Reshaping a minibinder against a chemoreceptor zinc-binding domain

The binder covers a helical surface of its target, a chemoreceptor zinc-binding domain-containing protein from a mine drainage metagenome. Leucines, valines, two adjacent prolines, an isoleucine and a phenylalanine make much of this surface nonpolar, with polar and charged side chains among them. Every structure and binding outcome here is computed rather than measured.

The target sequence is: MINKKLALHSVLKAKASHLKWLSYAQGMVDGIDCPLDSIPIQSTECEFGKWYYGEGREMLAELVLFHALEPPHEILHSLYKKIYELVQQRQMDEARKHMPGFLEVSRNLLETISFLEQEIDSFPPNH

The starting binder, of 79 residues, is: MSKKEFKKKVRKAIYANYFLAYSNYLEENKNDLSPKKIKLLKKALRKLKKAMRNDVSDEEFEKLFDFLEEVFKEVKKED

Predicted starting complex, target first:
Amino acid sequence: MINKKLALHSVLKAKASHLKWLSYAQGMVDGIDCPLDSIPIQSTECEFGKWYYGEGREMLAELVLFHALEPPHEILHSLYKKIYELVQQRQMDEARKHMPGFLEVSRNLLETISFLEQEIDSFPPNH
Amino acid sequence: MSKKEFKKKVRKAIYANYFLAYSNYLEENKNDLSPKKIKLLKKALRKLKKAMRNDVSDEEFEKLFDFLEEVFKEVKKED
């Protein structure tokens, strides 16, 4: 039912997109000049989100692990919005205080994505 | 690893992921959340903590997962 090669490729690409988004978010808090268009506030606008609500859902909606990604990803963007607002108000020290929790949620999301990769990888060839 | 062991690891990862996400969300937003939403989030965290400590049946997992999705939907709603 699931095309294994296509699904794994898409998940790996989405994961890489999330890591890029995360790197830019960290850069913003560190005072590095980052293109804000690369760090969307809306969960549906980042490249991971576009994958999640697009081709990812089409391929993987039957998997519990796929659905388990949505609330943490939405919450991650909610946490990002708070950090973004503090940076815009030039409250950099306060923004930095929120970063450990933000990074922790992201790390667990990435771990869950890795389990999703393992589940897909366990499928027979020619899916 | 066996299919049973993998299934357990997947469930523990799901529990930890939700627990951490909801815990951070509650802490960051407690002054802005309605009492109803706070109560739902705290109930979710209590159930997740219990599930992380114990092996739950497939039926218990399905009920918990359904509940967690409902909590998420309710928390997203405008008041």

The binder's first helix supplies most of the interface, running from Phe6, against target Phe115, to Glu28, against target Lys82 and His98. Its third helix lays Phe61, Phe65 and Phe72 along the target from Val64 to Glu74. Each mutant is compared with the parent, meaning the best design so far.

The predicted outcome of changing phenylalanine 72 to asparagine is no real difference in binding. The ring rests on target Pro71 and Glu74, whereas asparagine reaches only Pro71. Binder Lys76 gains a salt bridge to Glu74, which may offset the lost packing. The parent stays.

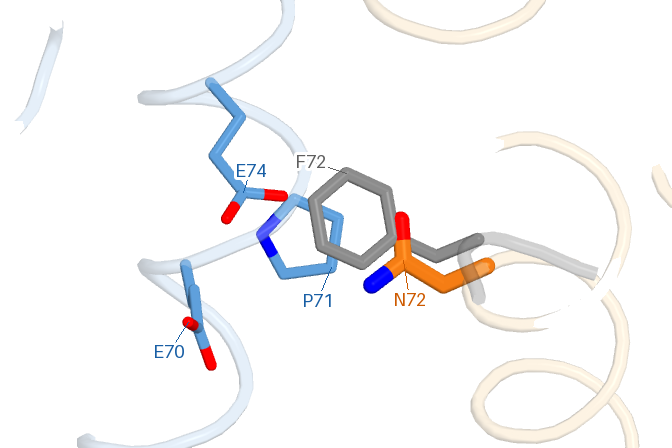
Phenylalanine 72 to asparagine near target Glu70, Pro71 and Glu74, with the old side chain gray, the new one orange and target residues blue. Throughout, dashed lines are the polar contacts of just the one model drawn; the text follows the consensus of the predictions, so the two can differ.

Changing isoleucine 14 to threonine seems to diminish predicted affinity. Isoleucine lies against target Leu65 and Ala68, a nonpolar patch that probably suits a smaller, hydroxyl-bearing side chain less well. The mutant cannot be placed reliably on the target, and the parent keeps Ile14.

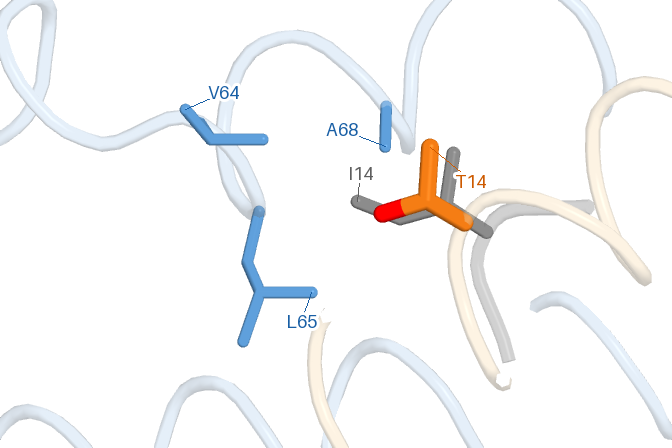
Isoleucine 14 to threonine, with target Val64, Leu65 and Ala68.

Together, lysine 9 to leucine and tyrosine 22 to leucine are expected to leave the binder holding the target less tightly. In the parent, Lys9 leans on target Phe115 and Tyr22 on target Ile75. Leucine is nonpolar but shorter than either, so reach may matter, although the mutant's contacts are uncertain. Neither change is kept.

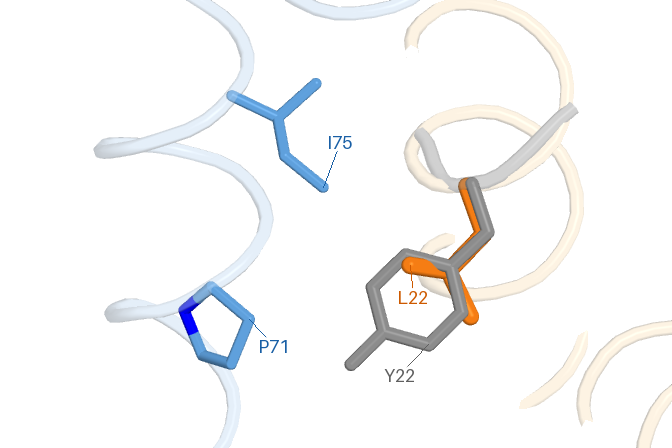
Tyrosine 22 to leucine, overlaid on the parent's pose, with target Pro71 and Ile75.

As far as modelled binding goes, asparagine 29 to glutamine with phenylalanine 65 to arginine is detrimental. Asn29 only grazes target Ser78 and Lys82, while Phe65 covers target Val64, His67 and Ala68. Putting a charge on that largely nonpolar patch is the likelier cause, but the changes are not separated and no dependable complex emerges.

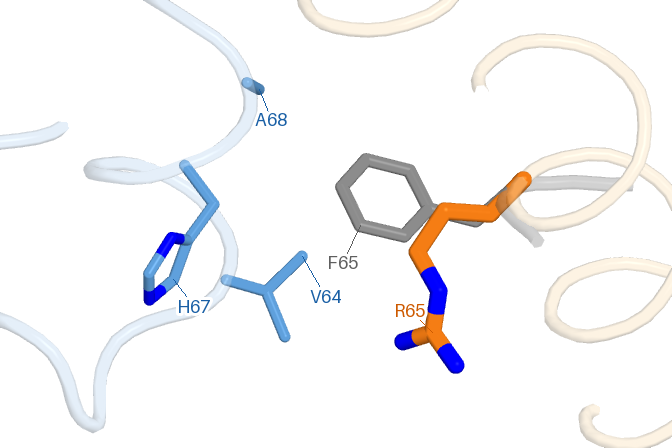
Phenylalanine 65 to arginine, with target Val64, His67 and Ala68.

Compared with the parent, the alanine 21 to valine mutant is predicted to bind worse. The alanine methyl group fits against target Pro72 and Ile75. A branched side chain may crowd this close approach, though the mutant's position is too uncertain to show a clash.

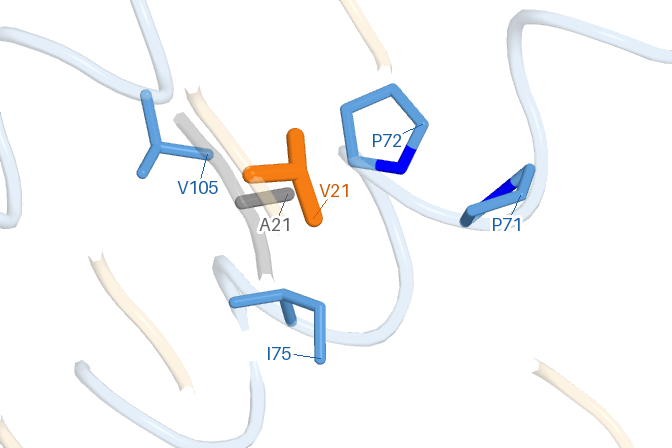
Alanine 21 to valine, with target Pro71, Pro72, Ile75 and Val105.

The computed outcome of isoleucine 14 to leucine with phenylalanine 65 to isoleucine is a loss of binding. The original residues both touch target Ala68, and between them cover Val64, Leu65 and His67. Both replacements are hydrophobic, yet the mutant finds no clear placement, suggesting that shape matters at one or both positions.

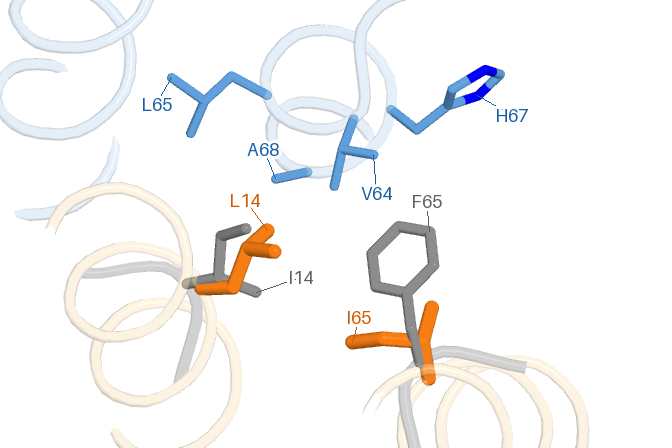
Isoleucine 14 to leucine and phenylalanine 65 to isoleucine, with target Val64, Leu65, His67 and Ala68.

Combining tyrosine 18 to alanine with tyrosine 22 to aspartate appears to lower modelled affinity. Tyr18 covers target Ala68 and Pro71, and Tyr22 meets target Ile75. The new contacts are unresolved, but removing both rings and setting a charge beside isoleucine plausibly costs nonpolar packing.

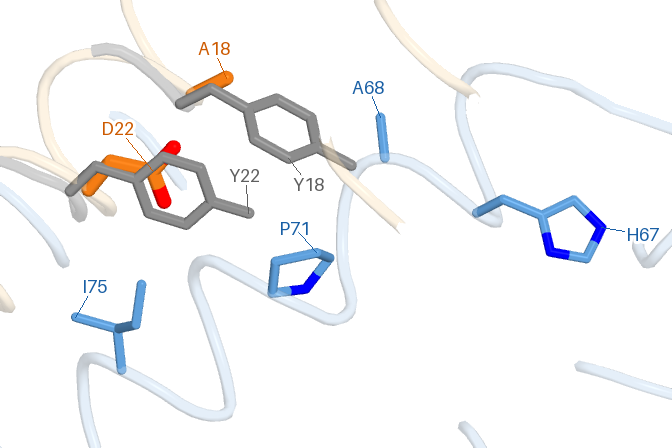
Tyrosine 18 to alanine and tyrosine 22 to aspartate, overlaid on the parent's pose, with target His67, Ala68, Pro71 and Ile75.

Tyrosine 25 to threonine with phenylalanine 65 to glycine is predicted to loosen binding. This removes one ring from target Ile75 and Ser78 and another from the patch around target Val64. Glycine may also destabilize the third helix. No trustworthy complex is available to distinguish these effects.

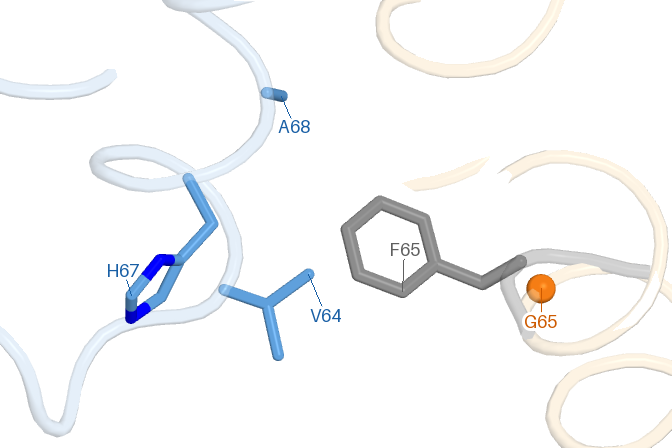
Phenylalanine 65 to glycine, with target Val64, His67 and Ala68.

For predicted binding, tyrosine 22 to arginine with glutamate 28 to proline is detrimental. Tyr22 touches target Ile75, while Glu28 lies against target Leu79, hydrogen bonds to His98 and has a backbone hydrogen bond with Lys82. Proline could distort the helix here, and arginine may suit Ile75 poorly, but the mutant's arrangement remains unclear.

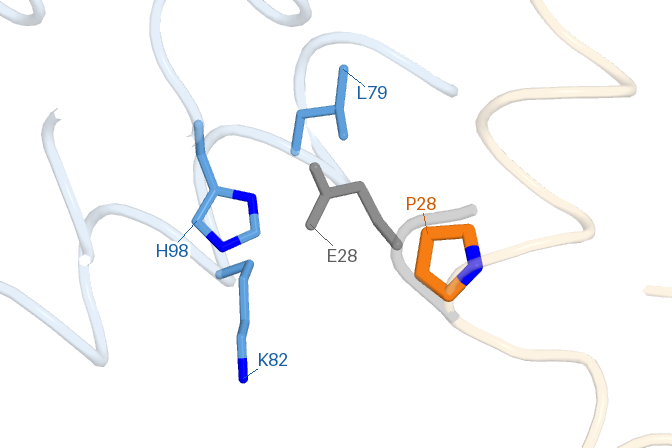
Glutamate 28 to proline, with target Leu79, Lys82 and His98.

Set against the parent, the mutant carrying alanine 21 to serine and tyrosine 22 to phenylalanine has worse computed binding. One change adds a hydroxyl beside nonpolar target Pro72 and Ile75, and the other removes one. With no reliable structure the cause is open, though the serine and valine results both fit a small, nonpolar space at position 21. The starting design is still the parent.

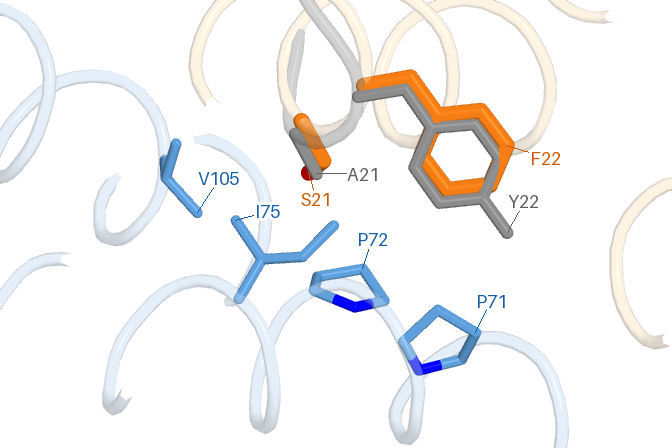
Alanine 21 to serine and tyrosine 22 to phenylalanine, with target Pro71, Pro72, Ile75 and Val105.

The predicted outcome of asparagine 24 to alanine is a gain in binding. Asparagine sits against target Gly101 and Val105, whereas alanine contacts target Leu79. Alanine favors helices and avoids burying a polar amide, either of which could help. This mutant becomes the parent.

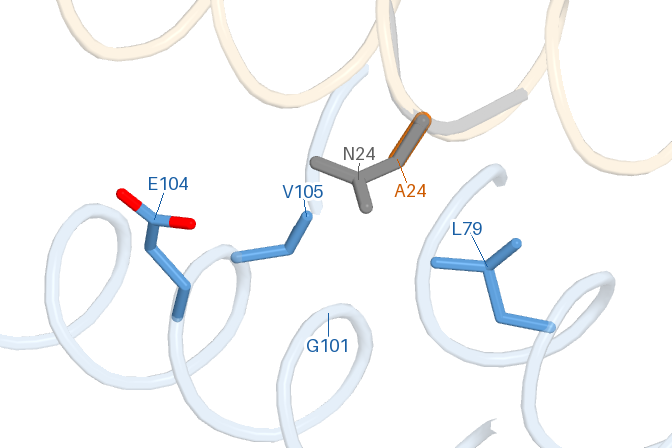
Asparagine 24 to alanine, with target Leu79, Gly101, Glu104 and Val105.

Changing valine 10 to alanine seems to enhance predicted affinity greatly. Both side chains touch target Leu65 and Phe115, so the contact differences lie elsewhere. Binder Phe6 now reaches target Leu65, Tyr18 reaches target Pro72 and Phe72 reaches target Ile75, although Glu28 loses its backbone hydrogen bond with target Lys82. The smaller residue probably lets the binder settle closer. The change is carried forward alongside Ala24.

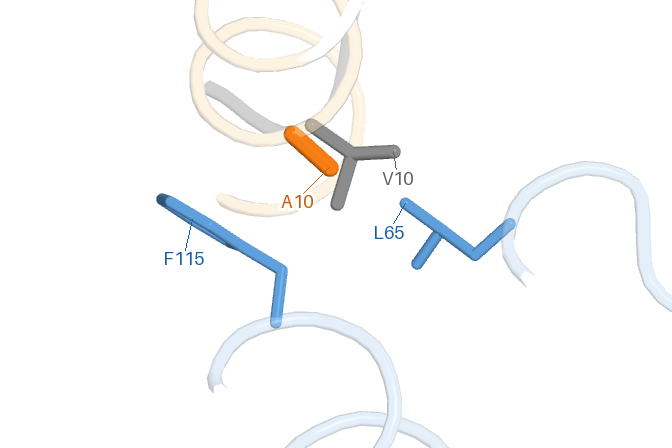
Valine 10 to alanine, with target Leu65 and Phe115.

Tyrosine 18 to arginine with aspartate 55 to glutamate is expected to leave the binder holding the target more tightly. Arginine keeps the tyrosine's contact with target Pro71 but gives up Ala68 and Pro72. Binder Asn17 trades its hydrogen bond to target Thr112 for one to the backbone of Val105, and now rests against Leu109. Position 55 lies in a loop and makes no lasting target contact in either form, so Arg18 is the likelier contributor, though it is not tested alone. Both changes enter the parent.

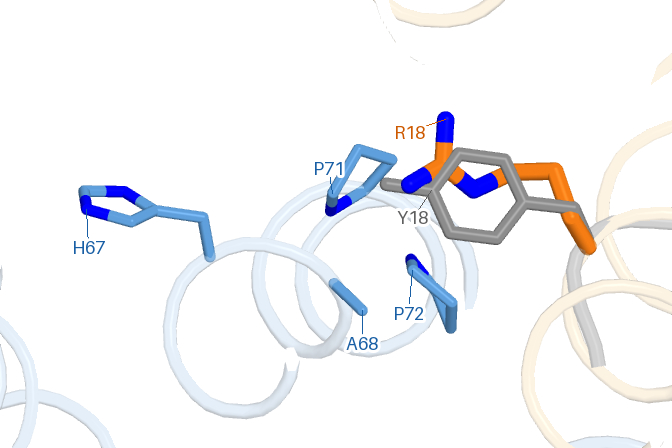
Tyrosine 18 to arginine, with target His67, Ala68, Pro71 and Pro72.

As far as computed binding goes, asparagine 17 to alanine is detrimental. Asparagine nestles among target Pro72, Asn108 and Leu109 and hydrogen bonds to the backbone of Val105 and Leu109. Alanine retains only the Asn108 contact. Unlike the amide formerly at position 24, this one has bonding partners on the target, which probably repay the cost of burying it.

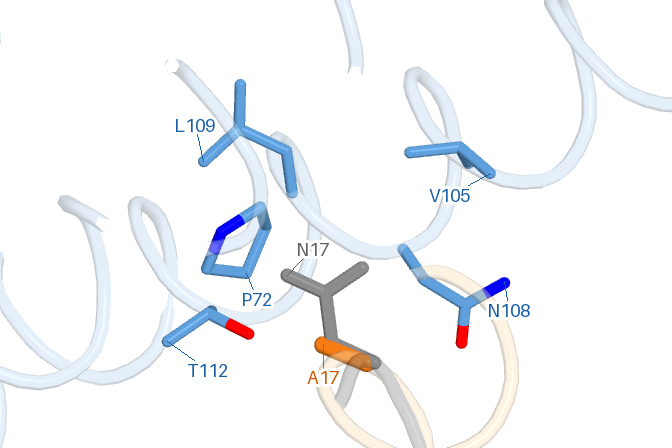
Asparagine 17 to alanine, with target Pro72, Val105, Asn108, Leu109 and Thr112.

Compared with the parent, the phenylalanine 61 to arginine mutant is predicted to bind far worse. The ring covers target Val64, while arginine makes no stable contact. Binder Phe65 also loses target Val64 and His67, and Asn17 loses its packing against target Leu109. Phe61 thus appears to brace more of the interface than it touches.

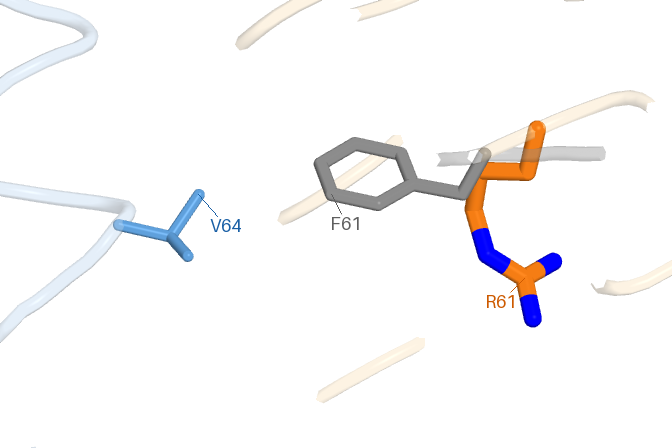
Phenylalanine 61 to arginine, with target Val64.

The modelled outcome of phenylalanine 65 to tryptophan is a loss of binding. Both rings contact target Val64, His67 and Ala68, but in the mutant binder Asn17 loses its hydrogen bond to target Val105 and its packing against Leu109. The larger ring may shift the binder enough to disturb the first helix.

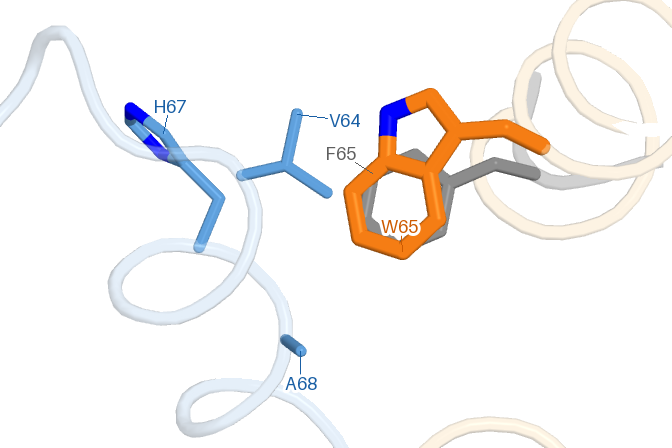
Phenylalanine 65 to tryptophan, with target Val64, His67 and Ala68.

Pairing tyrosine 25 to isoleucine with lysine 76 to leucine seems to diminish predicted affinity sharply. Isoleucine keeps target Ile75 but misses Ser78, and leucine removes the parent's salt bridge to target Glu74. Binder Asn17 exchanges its Val105 bond and Leu109 packing for a bond to target Thr112, and Ala21 slides from target Pro72 to Pro71. A new salt bridge from Glu28 to target Lys82 apparently fails to compensate.

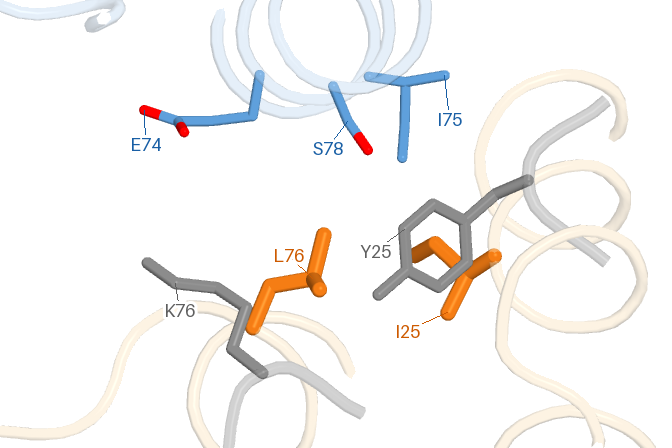
Tyrosine 25 to isoleucine and lysine 76 to leucine, with target Glu74, Ile75 and Ser78.

Changing alanine 10 to isoleucine is expected to leave the binder attached much less tightly. Isoleucine keeps target Leu65 but touches Glu119 in place of Phe115. Binder Phe6 loses both Leu65 and Phe115, and Asn17 loses its bond to target Val105, although Arg18 gains one to the backbone of target Ala68. As with valine, bulk here probably wedges the helices apart.

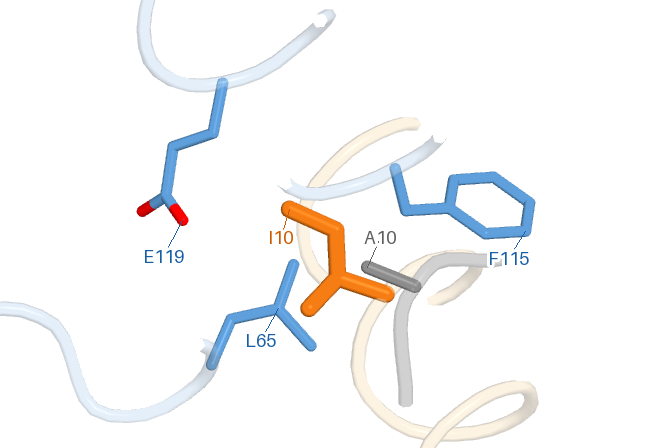
Alanine 10 to isoleucine, with target Leu65, Phe115 and Glu119.

For predicted binding, tyrosine 25 to asparagine is strongly detrimental. Tyrosine spans target Ile75 and Ser78, and without it the binder has no well-defined position. A short polar side chain presumably cannot cover that stretch, a reading consistent with the double mutants carrying threonine or isoleucine here.

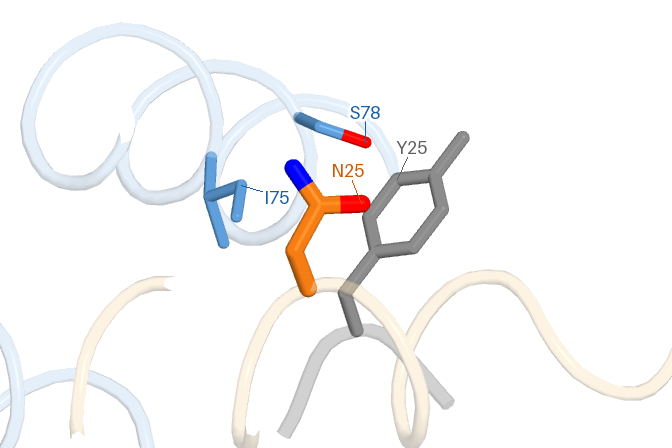
Tyrosine 25 to asparagine, overlaid on the parent's pose, with target Ile75 and Ser78.

The best design overall carries valine 10 to alanine, tyrosine 18 to arginine, asparagine 24 to alanine and aspartate 55 to glutamate. It is predicted to bind far better than the start, with a confidently modelled interface.

Its sequence is: MSKKEFKKKARKAIYANRFLAYSAYLEENKNDLSPKKIKLLKKALRKLKKAMRNEVSDEEFEKLFDFLEEVFKEVKKED

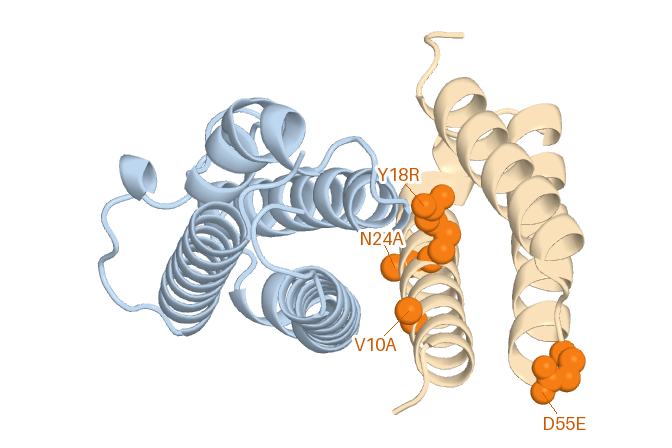
The final complex, with the target pale blue, the binder pale orange and side chains that differ from the start as orange spheres.

Against this target, the predictions favor a closely seated first helix, with alanine at binder position 10 facing Leu65 and Phe115, at 21 facing Pro72 and Ile75, and at 24 facing Leu79. They favor asparagine at 17 for hydrogen bonds to the target backbone, isoleucine at 14 for Leu65 and Ala68, and tyrosine at 25 for Ile75 and Ser78. On the third helix they prefer phenylalanine at 61 and 65, over target Val64, while position 72 tolerates asparagine. Binder Arg18, Tyr22, Glu28 and Lys76 are reasonable to retain, though the evidence for each comes from paired changes. The predictions argue against added bulk at 10 or 21, a larger ring at 65, removal of the amide at 17, and short polar or charged replacements for the residues that cover the target's nonpolar patches.